The target, a BLUF (sensors of blue-light using FAD) protein from Ectothiorhodospiraceae: MIYQLVYISEYTGTDSKKDLQDILTQSRRLNPQSGITGMLLFIQDSFIQVLEGEREHVQQTYARIAKDPRHGRLDMLLEHDVPKRLFPDWSMAWMPVTESELCTLAHIDQCDFETLSRLDSNIIGSMLLTFAETQSEIARSSKEA

The starting minibinder, 85 residues long: SLEELVDFLIEEYKKVRGERKFDRLFKKFLDFWMAYKFYVAARTNPNFGDGPYSEEELEAARRLTEKRGRELLKEIEKEKRRRRQ

Predicted complex (target, then binder):
């Protein structure tokens, strides 16, 4: 079984483009060392992150992130065990999503930290599953062309 | 253009979406939206995924977006008929 953890964190830095790049670079370097794969969203000064791997390693990584000064408040949105990884080939995937798009999907008026931290966890789970299925379908379809 | 199709479908979805989560309409919108987001990210971001993506992969993503867009439109039209009752 693979432990999957989804959390939201408040971005508290001053240069979001640079900090996003630095966070992606660090994750892509460190996550393979602990067998962690995942995905990152950055929405209106909030990060939503997925970590998957061995439970103890995921929990240690979450604790490390909680001490990073570029992250303010953290809140766990979803945790569970899954039979296989959603992002097996990605040390940290990144998906560009605008505030307007997420607000439309989630049927909310604002994508601030408080609102996002209260999202129905099934919305987040559905987004993750659909993205992984979409990636697989595109890969198969491009080879058949 | 694909961008025009996407803009149209987002606006049509907003007109008919209910507050019920995880219904068929929501699922079709999510399917459509994820295909489009993959296409945009793959086309515009060299650090996305296993990129850069081939023209075949981009075309597959485009076709999937259009296919799921047609499916979403059918579900939107069904919802519009329901609301007239």
């Amino acid at each position: 079984m693979i432990y999957q953890l989804v959390y939201i964190s408040e971005y508290t830095g001053t240069d979001s483009k640079k900090d996003l790049q630095d966070i992606l670079t660090q994750s892509r370097r460190l996550n393979p060392q602990s067998g962690i794969t995942g995905m990152l969203l950055f929405i209106q000064d909030s990060f939503i992150q997925v970590l998957e791997g061995e439970r103890e390693h995921v929990q240690q990584t979450y604790a490390r992130i909680a001490k990073d000064p570029r992250h303010g408040r953290l809140d766990m949105l979803l945790e569970h065990d899954v039979p296989k990884r959603l992002f097996p080939d990605w040390s940290m995937a990144w998906m560009p999503v605008t505030e307007s798009e997420l607000c439309t999907l989630a049927h909310i008026d604002q994508c601030d930290f408080e609102t996002l931290s209260r999202l129905d966890s099934n919305i987040i789970g559905s987004m993750l599953l659909t993205f992984a299925e979409t990636q697989s379908e595109i890969a198969r379809s491009s080879k058949e062309a | 253009s694909l961008e025009e199709l996407v803009d149209f479908l987002i606006e049509e979805y907003k007109k008919v979406r209910g507050e019920r989560k995880f219904d068929r309409l929501f699922k079709k919108f999510l399917d459509f939206w994820m295909a489009y987001k993959f296409y945009v990210a793959a086309r515009t971001n060299p650090n996305f995924g296993d990129g850069p993506y081939s023209e075949e992969e981009l075309e597959a993503a485009r076709r999937l977006t259009e296919k799921r867009g047609r499916e979403l439109l059918k579900e939107i039209e069904k919802e519009k008929r329901r609301r007239r009752q």

The site spans target helices carrying L105, M127, F131 and I138, and a strand around W94. The binder lays helix 2 across it, flanked by helices 1 and 3 and two loops. Residues numbered above 85 are the target's, and the rest are the binder's unless stated otherwise. All structures are predictions, and every outcome is computed from them, not measured. Each round alters the template, the best design so far.

Round 1 makes D31Y in helix 2 and N45M in a loop, where the old residues graze T130 and W94, respectively. The pair is expected to make little difference. Y31 rests on T130 and hydrogen-bonds to E133, and M45 meets W94 and P96, but these added contacts bring no evident benefit.

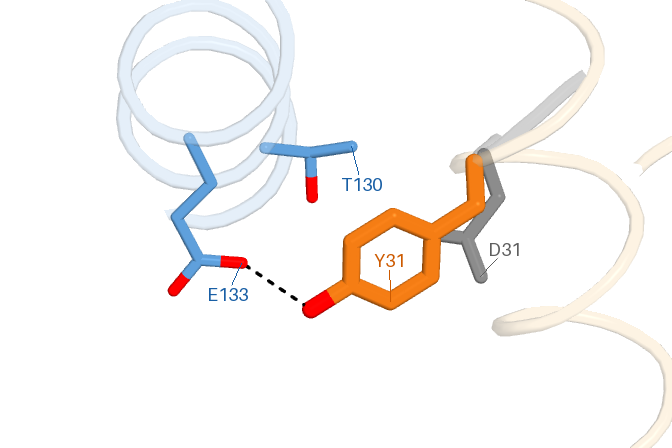
D31Y near target T130 and E133, with the old side chain gray, the new one orange and target residues blue. In every panel, a dashed line is a polar contact in that particular model; the description keeps to bonds found in a majority of the models.

Round 2 combines F48Y and R68M. Loop residue F48 lies against W90, W94 and F131, while R68 in helix 3 hydrogen-bonds to T134 and forms a salt bridge with E137. This is expected to hurt badly, and no reliable pose emerges. Burying a hydroxyl or losing the charge pair could be responsible.

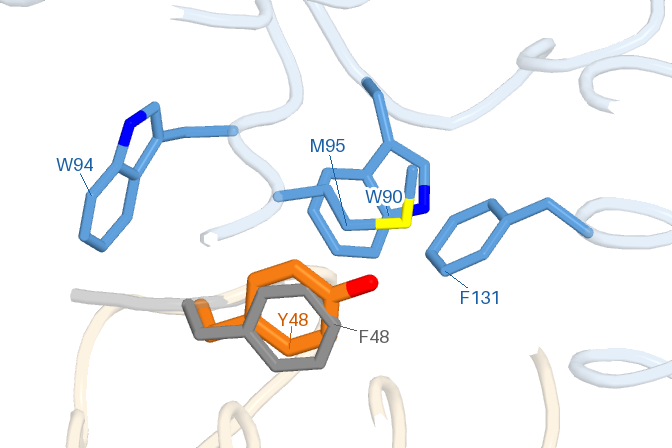
F48Y, laid onto the earlier design's pose, with target W90, W94, M95 and F131.

Round 3 tries A60L in helix 3, where alanine touches S141 and S142. Predicted binding is about the same. Leucine meets the same serines while A61 loses I138, so the bulk seems merely tolerated.

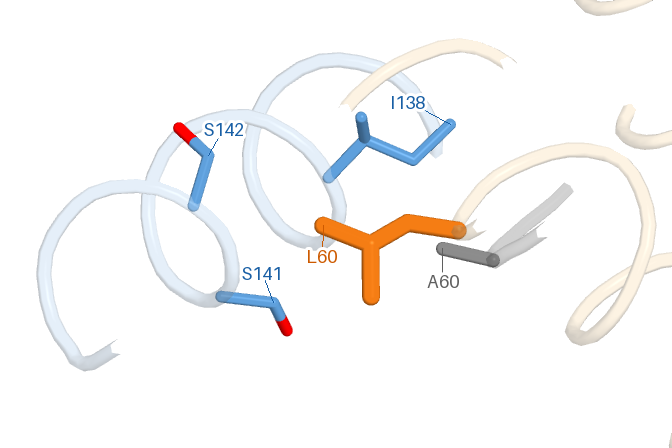
A60L beside target I138, S141 and S142.

Round 4 makes F29H at a helix 2 position resting on L105. The substitution is expected to help and enters the template. Histidine keeps that contact, while M34 gains T134, F48 gains M95, and N47 hydrogen-bonds to target Q21. The smaller, more polar ring may let the binder settle better.

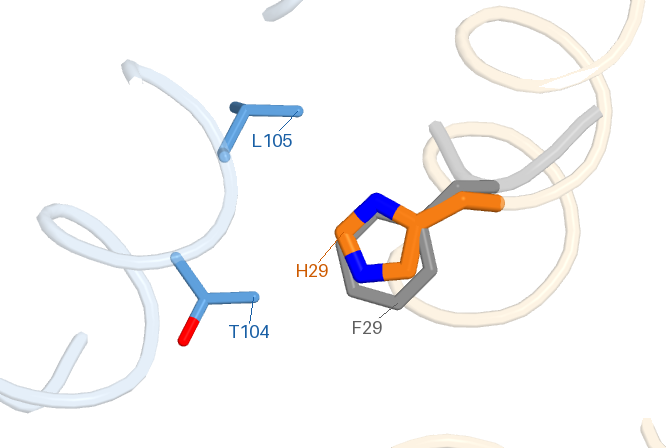
F29H beside target T104 and L105.

Round 5 pairs I10T in helix 1 with G51K in a loop, neither in steady contact with the target. Together they are expected to help, and both are kept. The new residues make no steady contact either. Elsewhere, Y13 gains a hydrogen bond to H107 and F38 reaches M95, while F26 and L30 leave L105. The benefit looks indirect and cannot be assigned to either substitution.

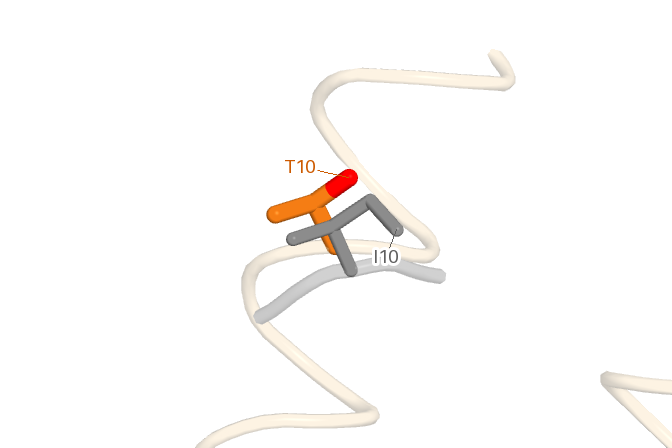
I10T, with no target residue close enough to draw.

In round 6, F26V replaces a helix 2 ring that only brushes L105 and H107. It is expected to hurt. Valine has no steady contact, and the links from Y13 to H107 and from K14 and R17 to T104 disappear. The ring may brace this part of the binder.

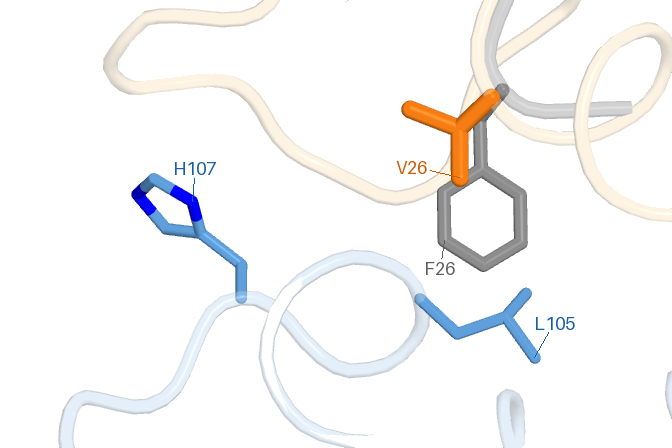
F26V near target L105 and H107.

Round 7 introduces L64H in helix 3, where leucine lies against E137 and I138. This is expected to hurt severely. Histidine keeps only E137, and helix 2 loses contacts with T134 and M95. A polar ring probably fits poorly beside the nonpolar I138.

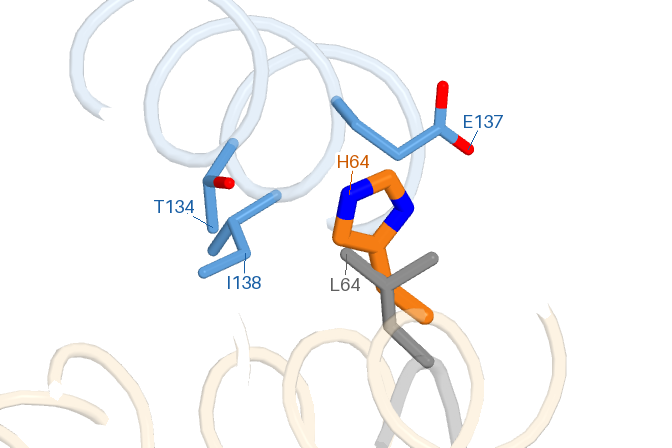
L64H with target T134, E137 and I138.

Round 8 tests N47D, at a loop residue whose backbone hydrogen-bonds to target R28. No real change is expected, and the template stands. Aspartate keeps that bond, adds one to target Q21 and touches W94, while D50 pairs with target R28. The contacts do not explain the lack of gain.

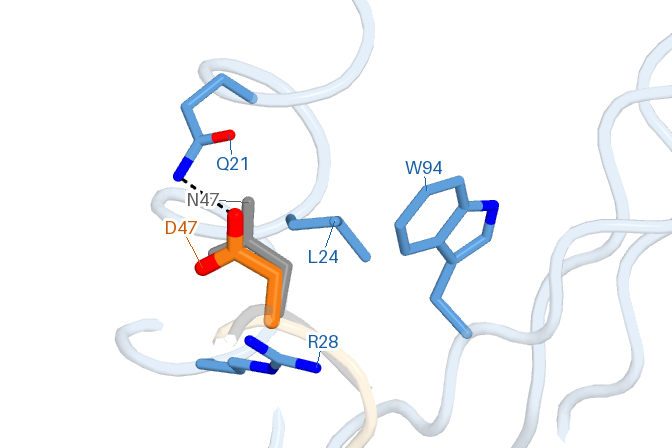
N47D among target Q21, L24, R28 and W94.

Round 9 joins F22Y and L30V. Loop residue F22 covers N122 and I123, and L30 in helix 2 meets S126, M127 and T130. The combination is expected to hurt. Y22 adds a hydrogen bond to D120, but V30 trades S126 and M127 for L105, and K21 leaves I123. Valine's shorter reach may be the cost, though neither substitution is tested alone.

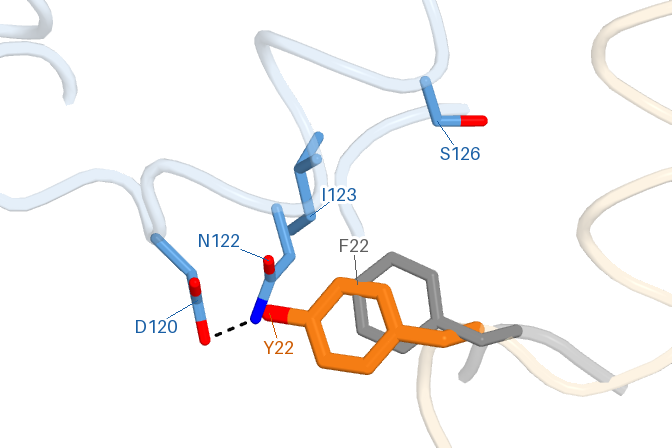
F22Y with target D120, N122, I123 and S126.

Round 10 makes E56M in helix 3, where glutamate skims S142. The predicted effect is neutral. Methionine lies against S142 and A145, a gain perhaps offset by R63 losing its hydrogen bond to S141.

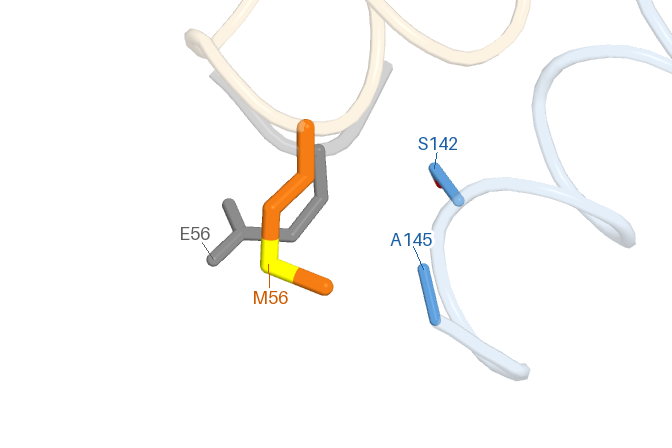
E56M near target S142 and A145.

In round 11, D50G removes a loop side chain that touches and hydrogen-bonds to S91. This is expected neither to help nor to hurt. Glycine only grazes W90, which suggests the bonds to S91 are dispensable.

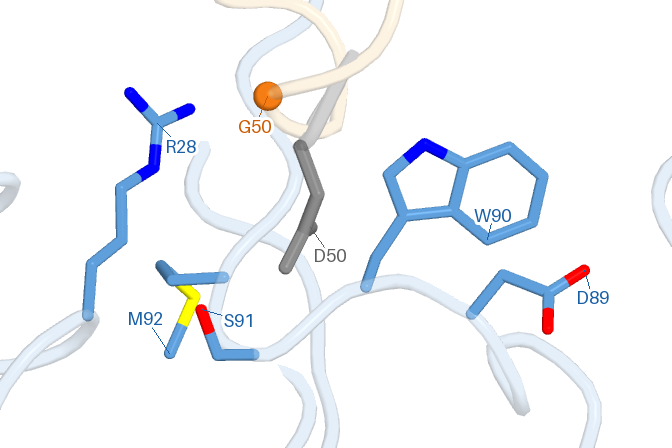
D50G with target R28, W90 and S91.

Round 12 couples K14A with A60H. K14 in helix 1 rests on T104, and A60 now meets I138, S141 and S142. These are expected to hurt greatly. A14 loses T104, and Y13 and R17 lose hydrogen bonds nearby. H60 bonds to the S142 backbone but leaves I138. Disruption on either flank could account for the result.

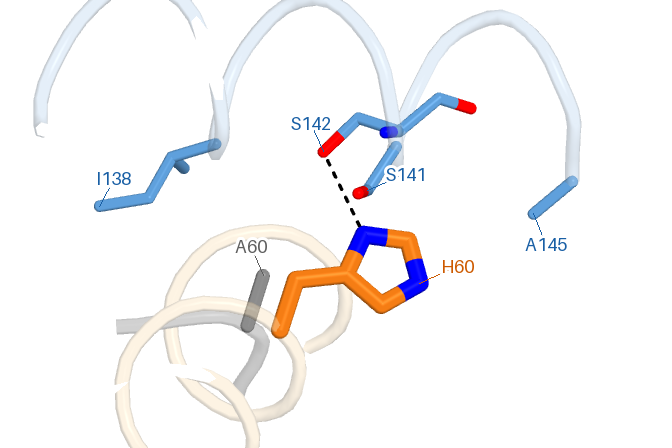
A60H beside target I138, S141, S142 and A145.

Round 13 makes D31E and W33F in helix 2. D31 sits near the like-charged E133, and W33 covers V97, E101 and L105. Modelled binding hardly moves. E31 remains near that charge, K27 loses its salt bridge to E133, and F33 keeps E101 and L105, so a smaller aromatic appears adequate.

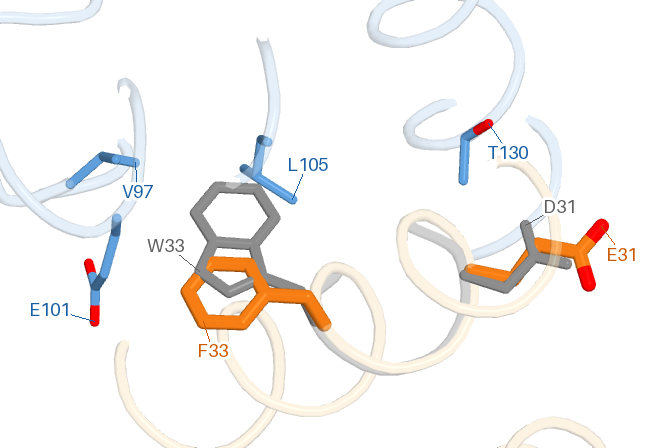
W33F and D31E with target V97, E101, L105 and T130.

Round 14 brings L64F and R68Y to helix 3, where L64 contacts E137 and I138 and R68 bonds to T134 and E137. The pair is expected to hurt a great deal, and the binder cannot be placed with confidence. The rings may crowd the target helix, and, as in round 2, the charge facing E137 is gone.

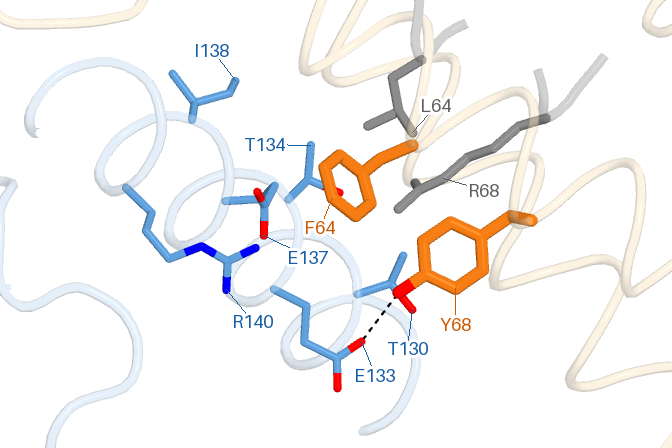
L64F and R68Y facing target T134, E137 and I138.

Round 15 tries E57N at a helix 3 residue touching S142. Little change is expected. Asparagine hydrogen-bonds to S142 while R63 loses its bond to S141, possibly an even trade.

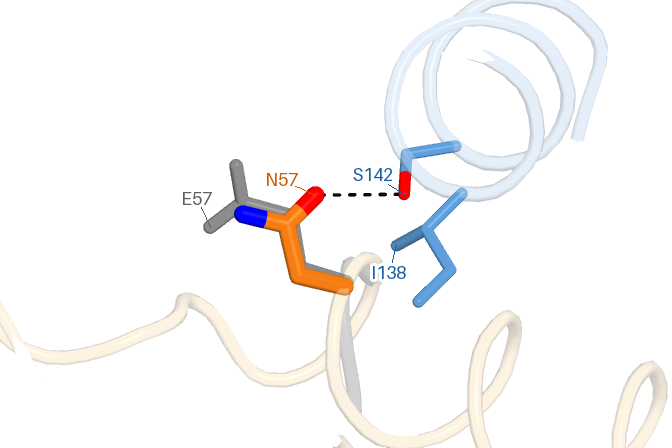
E57N near target I138 and S142.

Round 16 makes D31H, replacing the acid beside E133. Histidine is expected to hurt. It rests on T130, and the salt bridge from K27 to E133 is lost. That bridge also disappears without penalty in round 13, and tyrosine is tolerated here in round 1, so the cause is unclear.

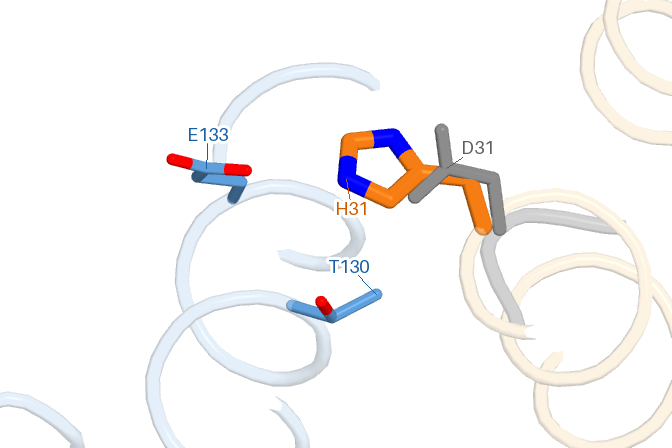
D31H near target T130 and E133.

Round 17 combines M34A and N47D. M34 in helix 2 contacts M127, T130, F131 and T134, and the N47 backbone bonds to target R28. The pair is expected to help, and both join the template. A34 touches only F131, but W33 now reaches M127 and F131. D47 keeps its backbone bond and hydrogen-bonds to W94, while D50 pairs with target R28. Since N47D alone is neutral, M34A probably drives the gain, alone or in concert with it, perhaps by making room for W33.

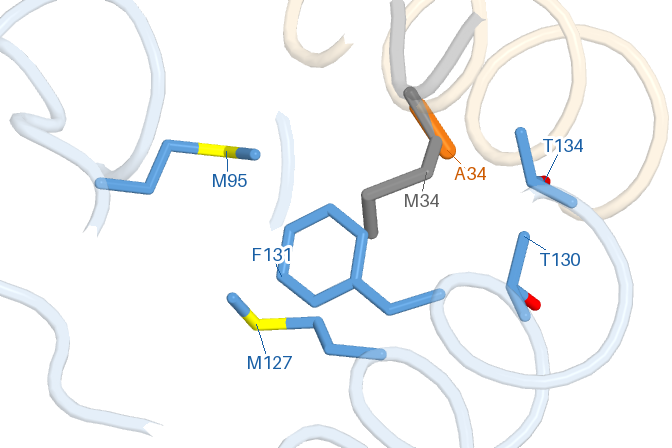
M34A among target M95, M127, T130, F131 and T134.

Round 18 makes Y13H and A60K. Y13 in helix 1 lies on T104, and A60 on I138, S141 and S142. This is expected to hurt sharply. Both new residues make only glancing contact, and W33 loses V97 and F131. Lysine may suit the I138 surface poorly, but its effect cannot be separated from that of Y13H.

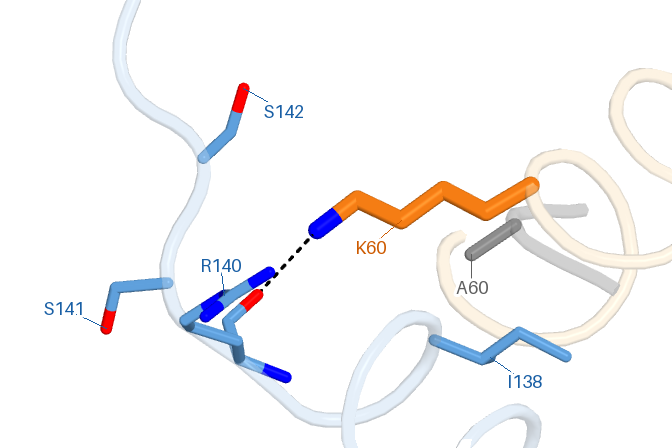
A60K beside target I138, R140, S141 and S142.

The best design comes from round 17, carries I10T, F29H, M34A, N47D and G51K, and has a confidently modelled interface. It is predicted to bind far better than the start: SLEELVDFLTEEYKKVRGERKFDRLFKKHLDFWAAYKFYVAARTNPDFGDKPYSEEELEAARRLTEKRGRELLKEIEKEKRRRRQ

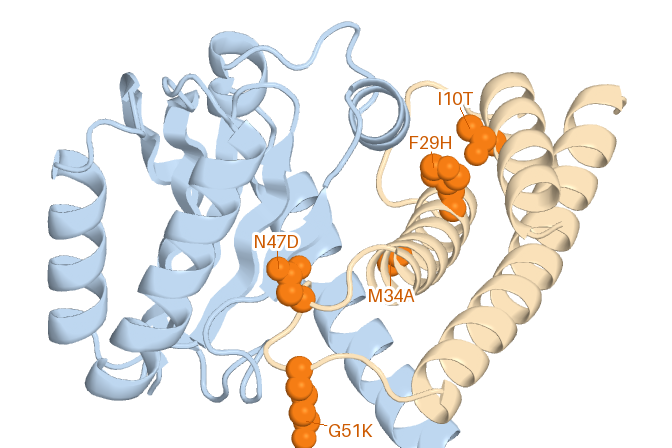
The final complex, with the target pale blue, the binder pale orange and side chains that differ from the start as orange spheres.

The predictions favor a largely nonpolar helix 2 face over L105, M127 and F131: an aromatic at 33 beside a small residue at 34, supported by L30 and F38, with histidine at 29 and K37 paired with E101. On one flank, they favor keeping Y13, K14 and R17 against T104 and H107, with the large F26 nearby. On the other, the best design holds F48 by W90 and W94, and sets A60, an aliphatic residue at 64 and arginine at 68 along the target helix from T134 to S142.

They disfavor valine at 26 and histidine at 31 or, especially, 64. Replacing R68 or putting histidine or lysine at 60 also looks risky, though that evidence comes only from paired substitutions. Extra contacts at 45, 56 and 57 bring no clear predicted gain, so the fit of the helices appears to matter more than added contacts at the edges.